# Replacements in a minibinder against a dockerin domain-containing protein

The target was a bacterial dockerin domain-containing protein.

Target sequence: MFVVNGNTGAGDRLDILEIALTTTVSGTVTLGDFVGDVTAVPVVLEVRNPGEPTPIETYVVRLNSTGGYEFTTSLQGTYDIAAKASHWLRQIIPNVTLAGAPVNLNFTLINGDVNGDNEVSLGDFAALVAAFGTAPGDGGWNPNADLDGDEEVGLSDFGILVRSFGLQGDE

Starting minibinder sequence: DEEKKRIRRELREIFKNLKGISKKDLEEMAELLEKKYKKMVKEGSDESKIFQIKTFTEVTKLTAEGKYEEAKKLIESV

In silico complex, binder last:
């Protein structure tokens, strides 16, 4: 929509106002194998040029109680959108068109990335082993080893890690 | 009791997915678990937690050796 002030004099001229086009991106982020408080887990959303790992915009969002999120961007074009949270693997949804119409993107993140290196491997297993048997306040407590969010590092966390073992997050 | 039922259930779930892991990785997992077991015994950790790690270590070793029926039997004996 344009608002114009029509005038042709030296002190008065036709003003053309361009309304910046923005796109609202919304949807859900499902935090896999998690029974803790999803509203307490920050999710980092990145807008990237297609196939490129360096973000051009970064948004840190808080999920609502059903995993809902939203952000608004003035970028126009086709981009890859990445989502990453603490001990979950990165997921990238490629070739998203941002052109003003609302965009719905739903992510399902795979749990097990204890040390944050975006893969589930022996390093994550070792970190879980080190924290086994601890709860918040204990020496050796590692909140990233509490994969299911029940505030105890126990066998249930090993079950999650072993199920995801060998998986690599999107680059 | 309820604690033992929980331990069996969780070990069953772990075991299902251990079978898909390579022998080499399983052997390294067993080594890490055994070191944790020894540390927990030395530090006088909770007996239930020591039992859980010891049992998990043995299930992992048996799985690495392809002795799946023995691993199941150990879990069910909890």
């Amino acid at each position: 929509m344009f608002v114009v002030n029509g005038n042709t004099g030296a002190g008065d001229r036709l003003d053309i106002l361009e309304i910046a086009l923005t796109t609202t991106v919304s949807g859900t982020v499902t935090l896999g194998d998690f029974v803790g408080d999803v509203t307490a887990v920050p999710v980092v959303l990145e807008v990237r040029n297609p196939g490129e790992p360096t973000p051009i915009e970064t948004y840190v969002v808080r999920l609502n109680s059903t995993g809902g999120y939203e952000f608004t961007t003035s970028l126009q074009g086709t981009y890859d959108i990445a989502a990453k949270a603490s001990h979950w693997l990165r997921q990238i949804i490629p070739n998203v068109t941002l052109a003003g119409a609302p965009v719905n993107l739903n992510f399902t993140l795979i749990n097990g990335d204890v040390n944050g290196d975006n893969e589930v491997s022996l390093g994550d297993f070792a970190a879980l082993v080190a924290a086994f048997g601890t709860a918040p306040g204990d020496g050796g407590w590692n909140p990233n080893a509490d994969l299911d969010g029940d505030e105890e590092v126990g066998l249930s966390d090993f079950g999650i890690l072993v199920r995801s073992f060998g998986l690599q997050g999107d680059e | 009791d309820e604690e033992k039922k929980r331990i069996r259930r969780e070990l069953r779930e772990i075991f299902k997915n251990l079978k898909g892991i390579s022998k080499k990785d399983l052997e390294e997992m067993a080594e890490l678990l055994e070191k944790k077991y020894k540390k927990m015994v030395k530090e006088g950790s909770d007996e239930s937690k020591i039992f859980q790690i010891k049992t998990f270590t043995e299930v992992t070793k048996l799985t690495a050796e392809g002795k799946y029926e023995e691993a199941k039997k150990l879990i069910e004996s909890v």

All structures and outcomes described here were predicted computationally, and none has been verified by experiment.

## F56V

The replacement F56V, in the binder's third helix, was predicted to diminish binding sharply relative to the starting design, which served as the baseline. F56 had rested against the target's F125 and F158, and with valine there the mutant could not be placed reliably on the target. Valine is hydrophobic but much shorter than phenylalanine, so it probably could not reach into this aromatic cluster.

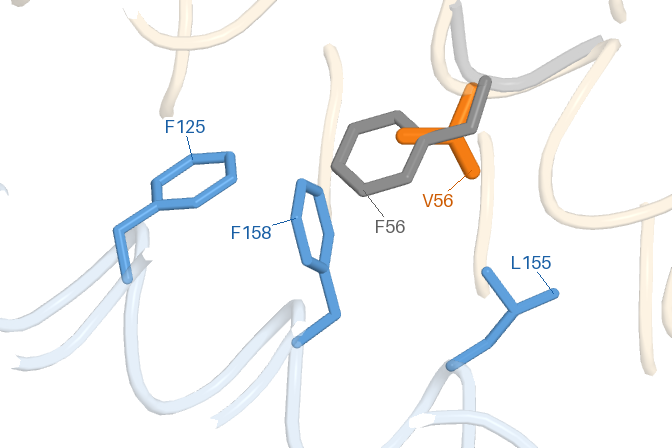
F56V is shown with the old side chain in gray, the new one in orange, and target residues F125, L155 and F158 in blue. Here and below, any dashes link polar atoms that lie close in one sampled model; the discussion ignores those that don't recur across predictions.

## I14V

Shortening a side chain in the binder's first helix with I14V greatly diminished predicted binding. In the baseline, I14 lay against the target's L155 and F158, whereas the mutant had no well-defined binding position. Valine is only one carbon smaller than isoleucine, which suggests that this hydrophobic patch needed a very close fit.

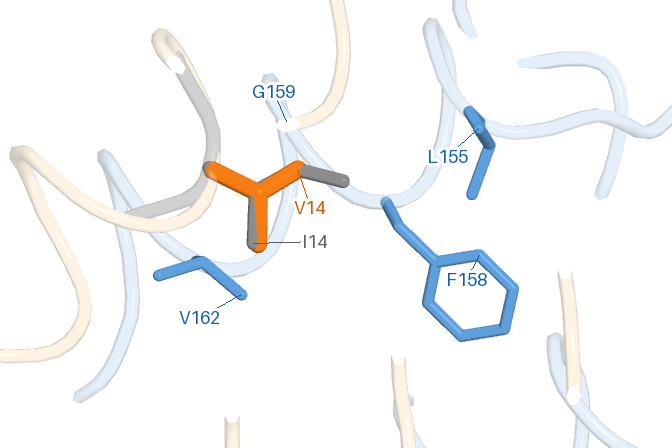
I14V is overlaid on the baseline's pose, beside target residues L155, F158, G159 and V162.

## M29L and K49Y

Together, M29L and K49Y were predicted to diminish binding severely. The binder's M29, in the second helix, had touched the target's L122, F125 and F165, while its K49, in the third, had hydrogen-bonded to the backbone of target G133. No dependable complex emerged for the mutant. Branched leucine may have fitted less well than flexible methionine, or tyrosine may have lost the hydrogen bond, but the effects could not be separated.

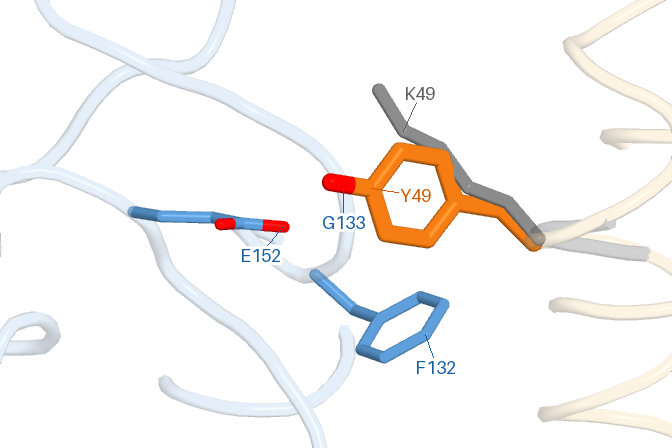
K49Y is superimposed on the baseline's pose, with target residues F132, G133 and E152.

## I14V and I53F

Pairing I14V with I53F diminished modelled binding by a wide margin. In the baseline, binder I14 met the target's L155 and F158, and binder I53 met the target's F132. The mutant's placement was too uncertain to assign new contacts. Since I14V had caused a large loss alone, it could account for this result, and phenylalanine at position 53 evidently did not rescue it.

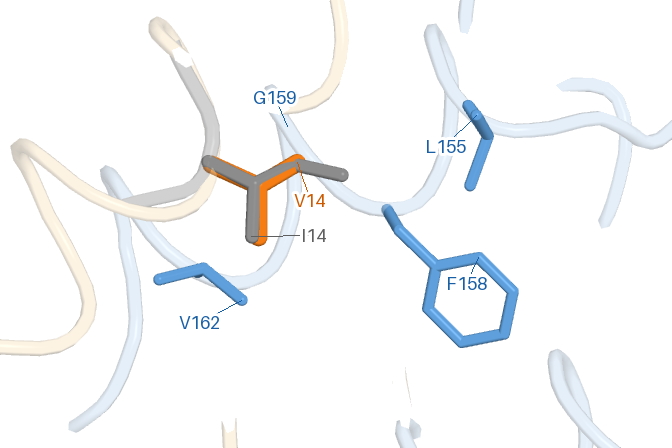
I14V from this pair is laid onto the baseline's pose near target residues L155, F158, G159 and V162.

## E10N and E28A

Together, E10N and E28A were predicted to boost binding strongly. In the binder's first helix, N10 lay against the target's L155 and S156 just as the glutamate had, and in the second helix A28 kept the contact with target L122. Elsewhere, binder F56 gained a contact with target L155.

Each replacement removed a negative charge beside a target leucine, which may have made those surfaces easier to bury. The target sequence is also rich in acidic residues, so reduced repulsion was another possibility. Neither replacement was tested alone, and both were carried forward in the new baseline.

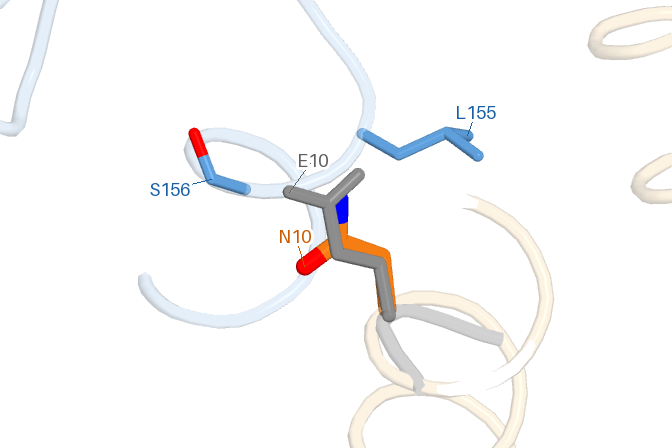
E10N appears next to target residues L155 and S156.

## N17H

Against the new baseline, N17H was predicted to diminish binding steeply. Histidine in the binder's first helix touched the target's V162 and R163, as asparagine had, and binder I21 picked up a contact with V162. These contacts did not explain the loss, although the bulkier ring may have been awkward beside the target's arginine. N17 was retained.

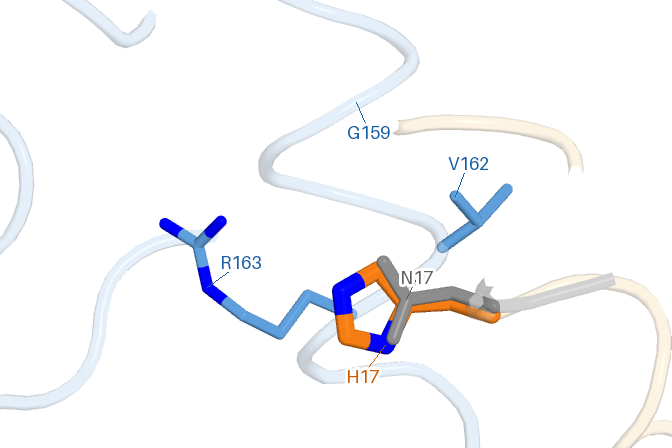
N17H is drawn with target residues G159, V162 and R163.

## I14V and A28Q

Predicted binding was greatly diminished in the mutant carrying I14V and A28Q. Binder V14 still reached the target's F158 but had lost the contact with L155. Binder Q28 touched target L122 as alanine had, and binder I21 gained a contact with target V162. The lost leucine contact fitted the idea that valine was too short at position 14, though glutamine could also have contributed to the decline.

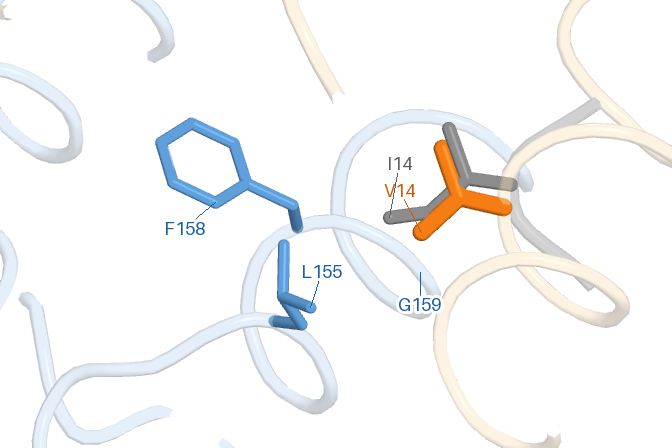
I14V is seen alongside target residues L155, F158 and G159.

## E13W and I21F

Introducing aromatic side chains through E13W and I21F was predicted to diminish binding drastically. Binder E13 had formed a salt bridge with the target's R163, and I21, in the loop after the binder's first helix, had leaned on target F165. The mutant found no convincing position on the target. Tryptophan cannot form that salt bridge, and phenylalanine may have crowded the loop, so either could have been responsible.

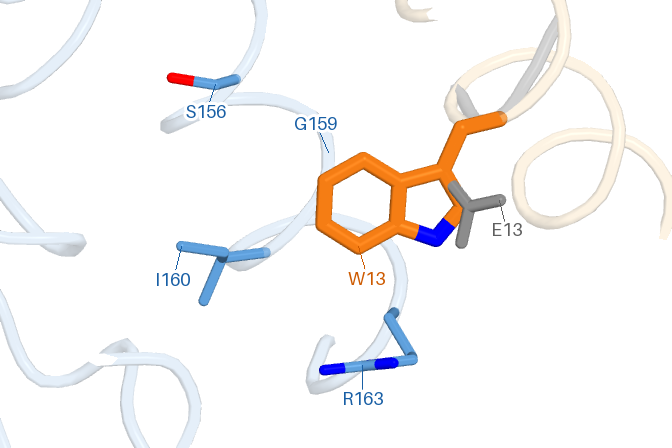
E13W is shown among target residues S156, G159, I160 and R163.

## I14F and K36E

With I14F and K36E, computed binding was heavily diminished. The baseline had held binder I14 against the target's L155 and F158, while binder K36 touched target V129 and hydrogen-bonded to the backbone of A130. The mutant gave no trustworthy arrangement for comparison. Phenylalanine may have overfilled the space at position 14, and glutamate cannot stand in for lysine as a donor to a backbone carbonyl. Their separate effects remained unknown.

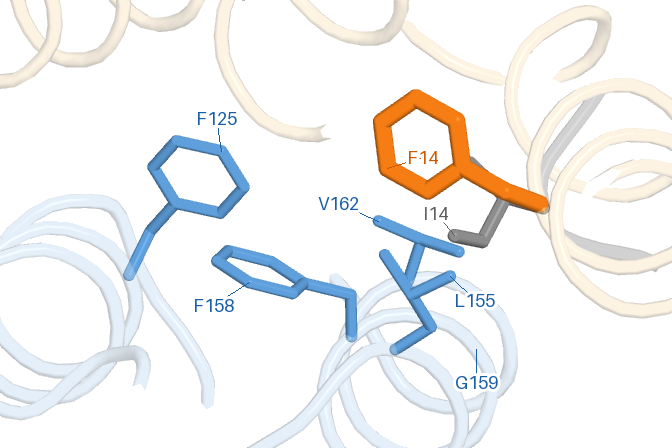
I14F is pictured with target residues F125, L155, F158, G159 and V162.

## K49A

On its own, K49A was predicted to diminish binding sharply. The binder's lysine had lain against G133 in a target loop and hydrogen-bonded to its backbone. With alanine, the binder's position on the target became uncertain. A methyl group offers neither the reach nor the hydrogen-bond donor of lysine, so the result suggested that this polar contact helped anchor the third helix.

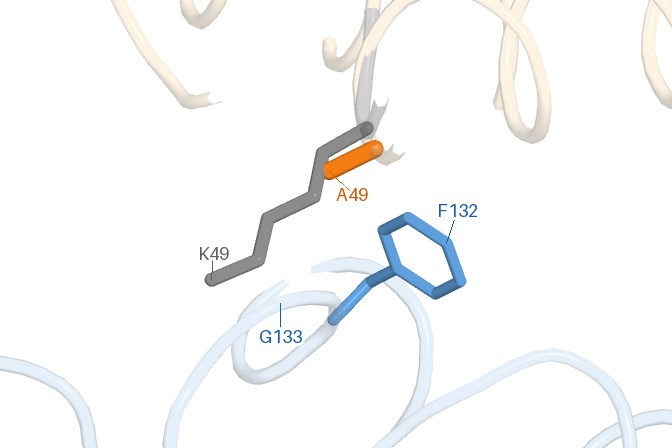
K49A appears beside target residues F132 and G133.

## K36L

The replacement K36L diminished predicted binding, plainly but not drastically. Leucine kept the contact with the target's V129 and added one with F132, which binder K49 now touched as well, but the hydrogen bond to the backbone of target A130 was gone. The added hydrophobic contact apparently did not make up for that bond or for the lost positive charge, and the baseline kept K36.

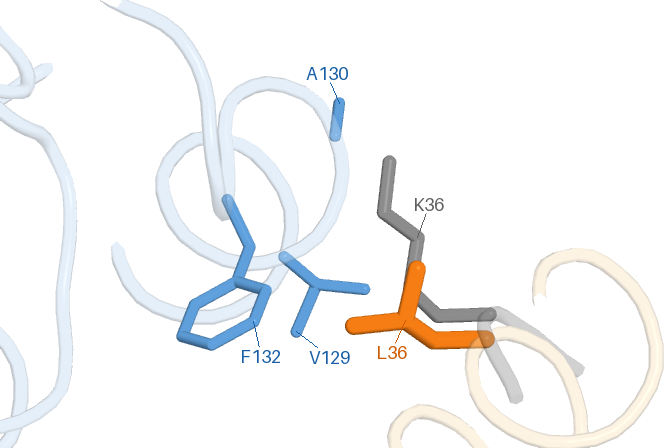
K36L is drawn with target residues V129, A130 and F132.

## I21K and K36I

Combining I21K with K36I was predicted to diminish binding severely. Binder I21 had contacted the target's F165, and binder K36 had engaged target V129 and A130. No reliable complex was obtained after the change. Isoleucine, like leucine, cannot supply a side-chain hydrogen bond at position 36, and lysine at 21 put a charge on a previously hydrophobic contact. Both were plausible costs, but neither was isolated.

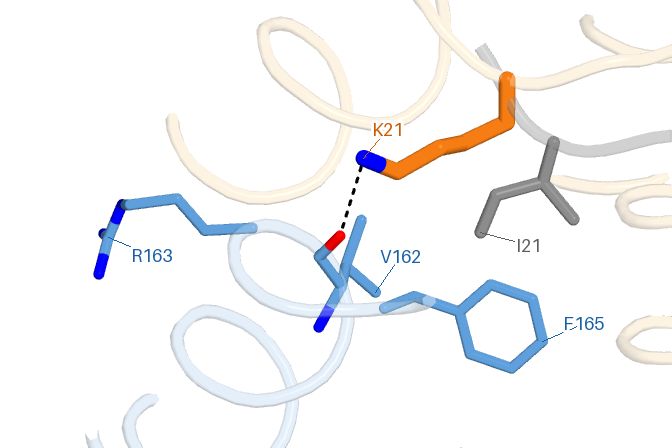
I21K is shown near target residues V162, R163 and F165.

## E31S

E31S, in the binder's second helix, was predicted to boost binding. Neither glutamate nor serine made a persistent contact with the target, so the contacts offered no explanation. Removing another negative charge might have eased long-range repulsion from the acidic target, or the replacement might have subtly altered the helix. The mutant became the baseline, now carrying E10N, E28A and E31S.

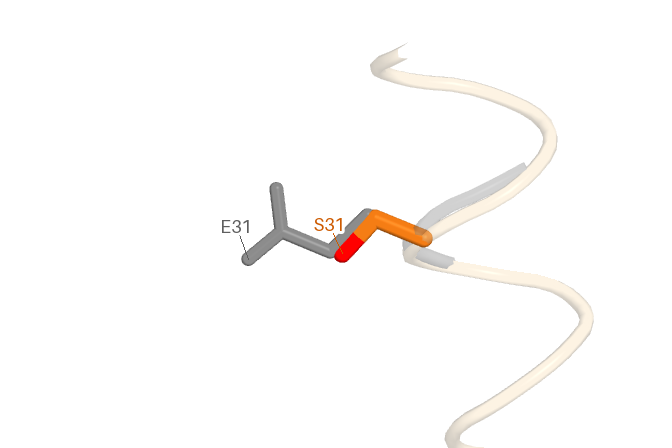
E31S is shown with no target residue near enough to be drawn.

## F56Y

Adding a hydroxyl group through F56Y diminished modelled binding. Tyrosine sat against the target's F125, L155 and F158, the same partners that phenylalanine had in the baseline. The likely cost was placing a polar group in nonpolar surroundings. Taken with the larger loss for F56V in the starting design, this suggested that the site favored a side chain both large and fully hydrophobic.

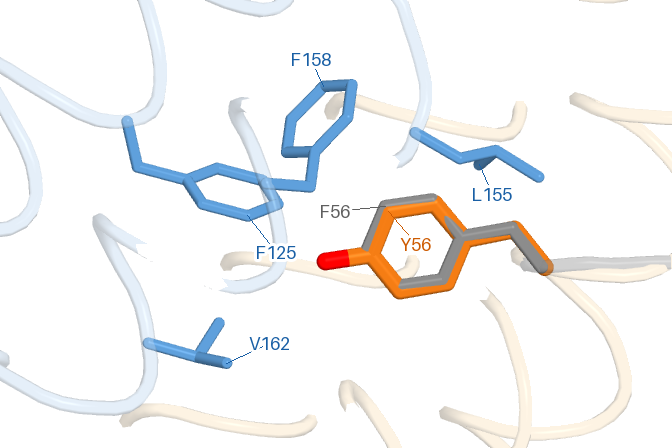
F56Y is seen among target residues F125, L155, F158 and V162.

## K16E and E47K

The charge reversals K16E and E47K boosted predicted binding. Position 16 in the binder's first helix and position 47 in its third had no lasting contact with the target before or after, leaving the gain unexplained by contacts. Net charge was unchanged, so the benefit may have come from where the charges sat or from a steadier binder fold. Both replacements entered the baseline, and neither could be credited alone.

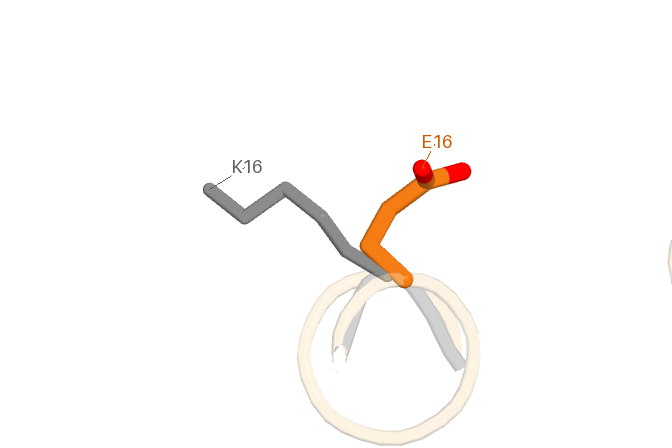
K16E is pictured without target residues, as none lies close enough.

## M29L and K49Y on the updated baseline

Applied to the updated baseline, M29L and K49Y were again predicted to diminish binding greatly. Binder M29 had still nestled against the target's L122, F125 and F165, and binder K49 had still bonded to the backbone of target G133. Once more the mutant lacked a dependable placement. The K49A result made loss of the lysine a plausible cause, while the effect of M29L alone stayed unknown.

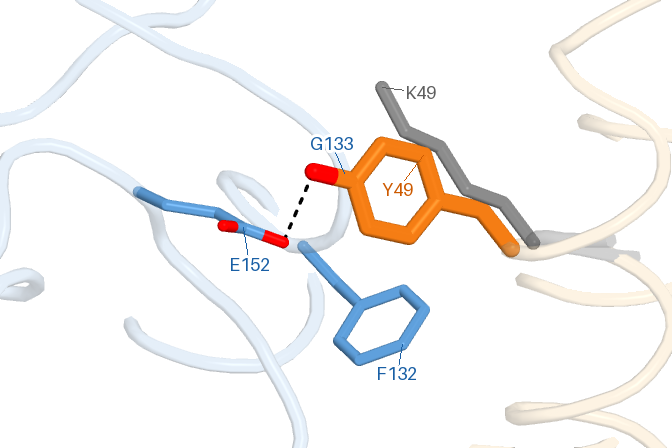
K49Y appears with target residues F132, G133 and E152.

## Final design: E10N, K16E, E28A, E31S and E47K

The best design combined E10N, K16E, E28A, E31S and E47K, which together were predicted to boost binding greatly over the starting design. Its interface was modelled with confidence.

Final sequence: DEEKKRIRRNLREIFENLKGISKKDLEAMASLLEKKYKKMVKEGSDKSKIFQIKTFTEVTKLTAEGKYEEAKKLIESV

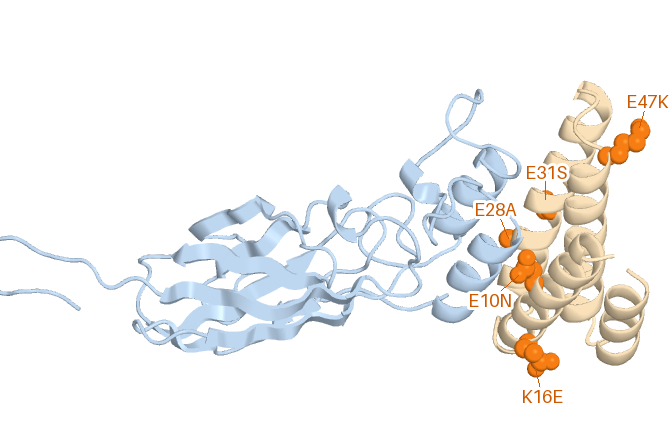
The whole final complex is shown with the target in pale blue, the binder in pale orange, and side chains that differ from the start as orange spheres.

## What the predictions favored against this target

The predictions favored a closely fitted hydrophobic center over the target's L122, F125, L155, F158, V162 and F165. On the binder, isoleucine outperformed valine at 14, and phenylalanine outperformed both valine and tyrosine at 56. Binder I21 and M29 covered the F165 side of this surface, and binder I53 met target F132. These three were changed only in pairs, so the case for keeping them was less direct.

Around that center, the predictions favored binder lysines at 36 and 49, able to hydrogen-bond to the target backbone at A130 and G133, and asparagine over histidine at 17. The salt bridge from binder E13 to target R163 also persisted, though its value was never isolated.

The predicted gains came from small neutral residues at binder positions 10 and 28, taken together, and from charge changes away from the contact surface. The changes to avoid were shrinking the central hydrophobic side chains, adding polarity to them, and trading the backbone-bonding lysines for nonpolar residues.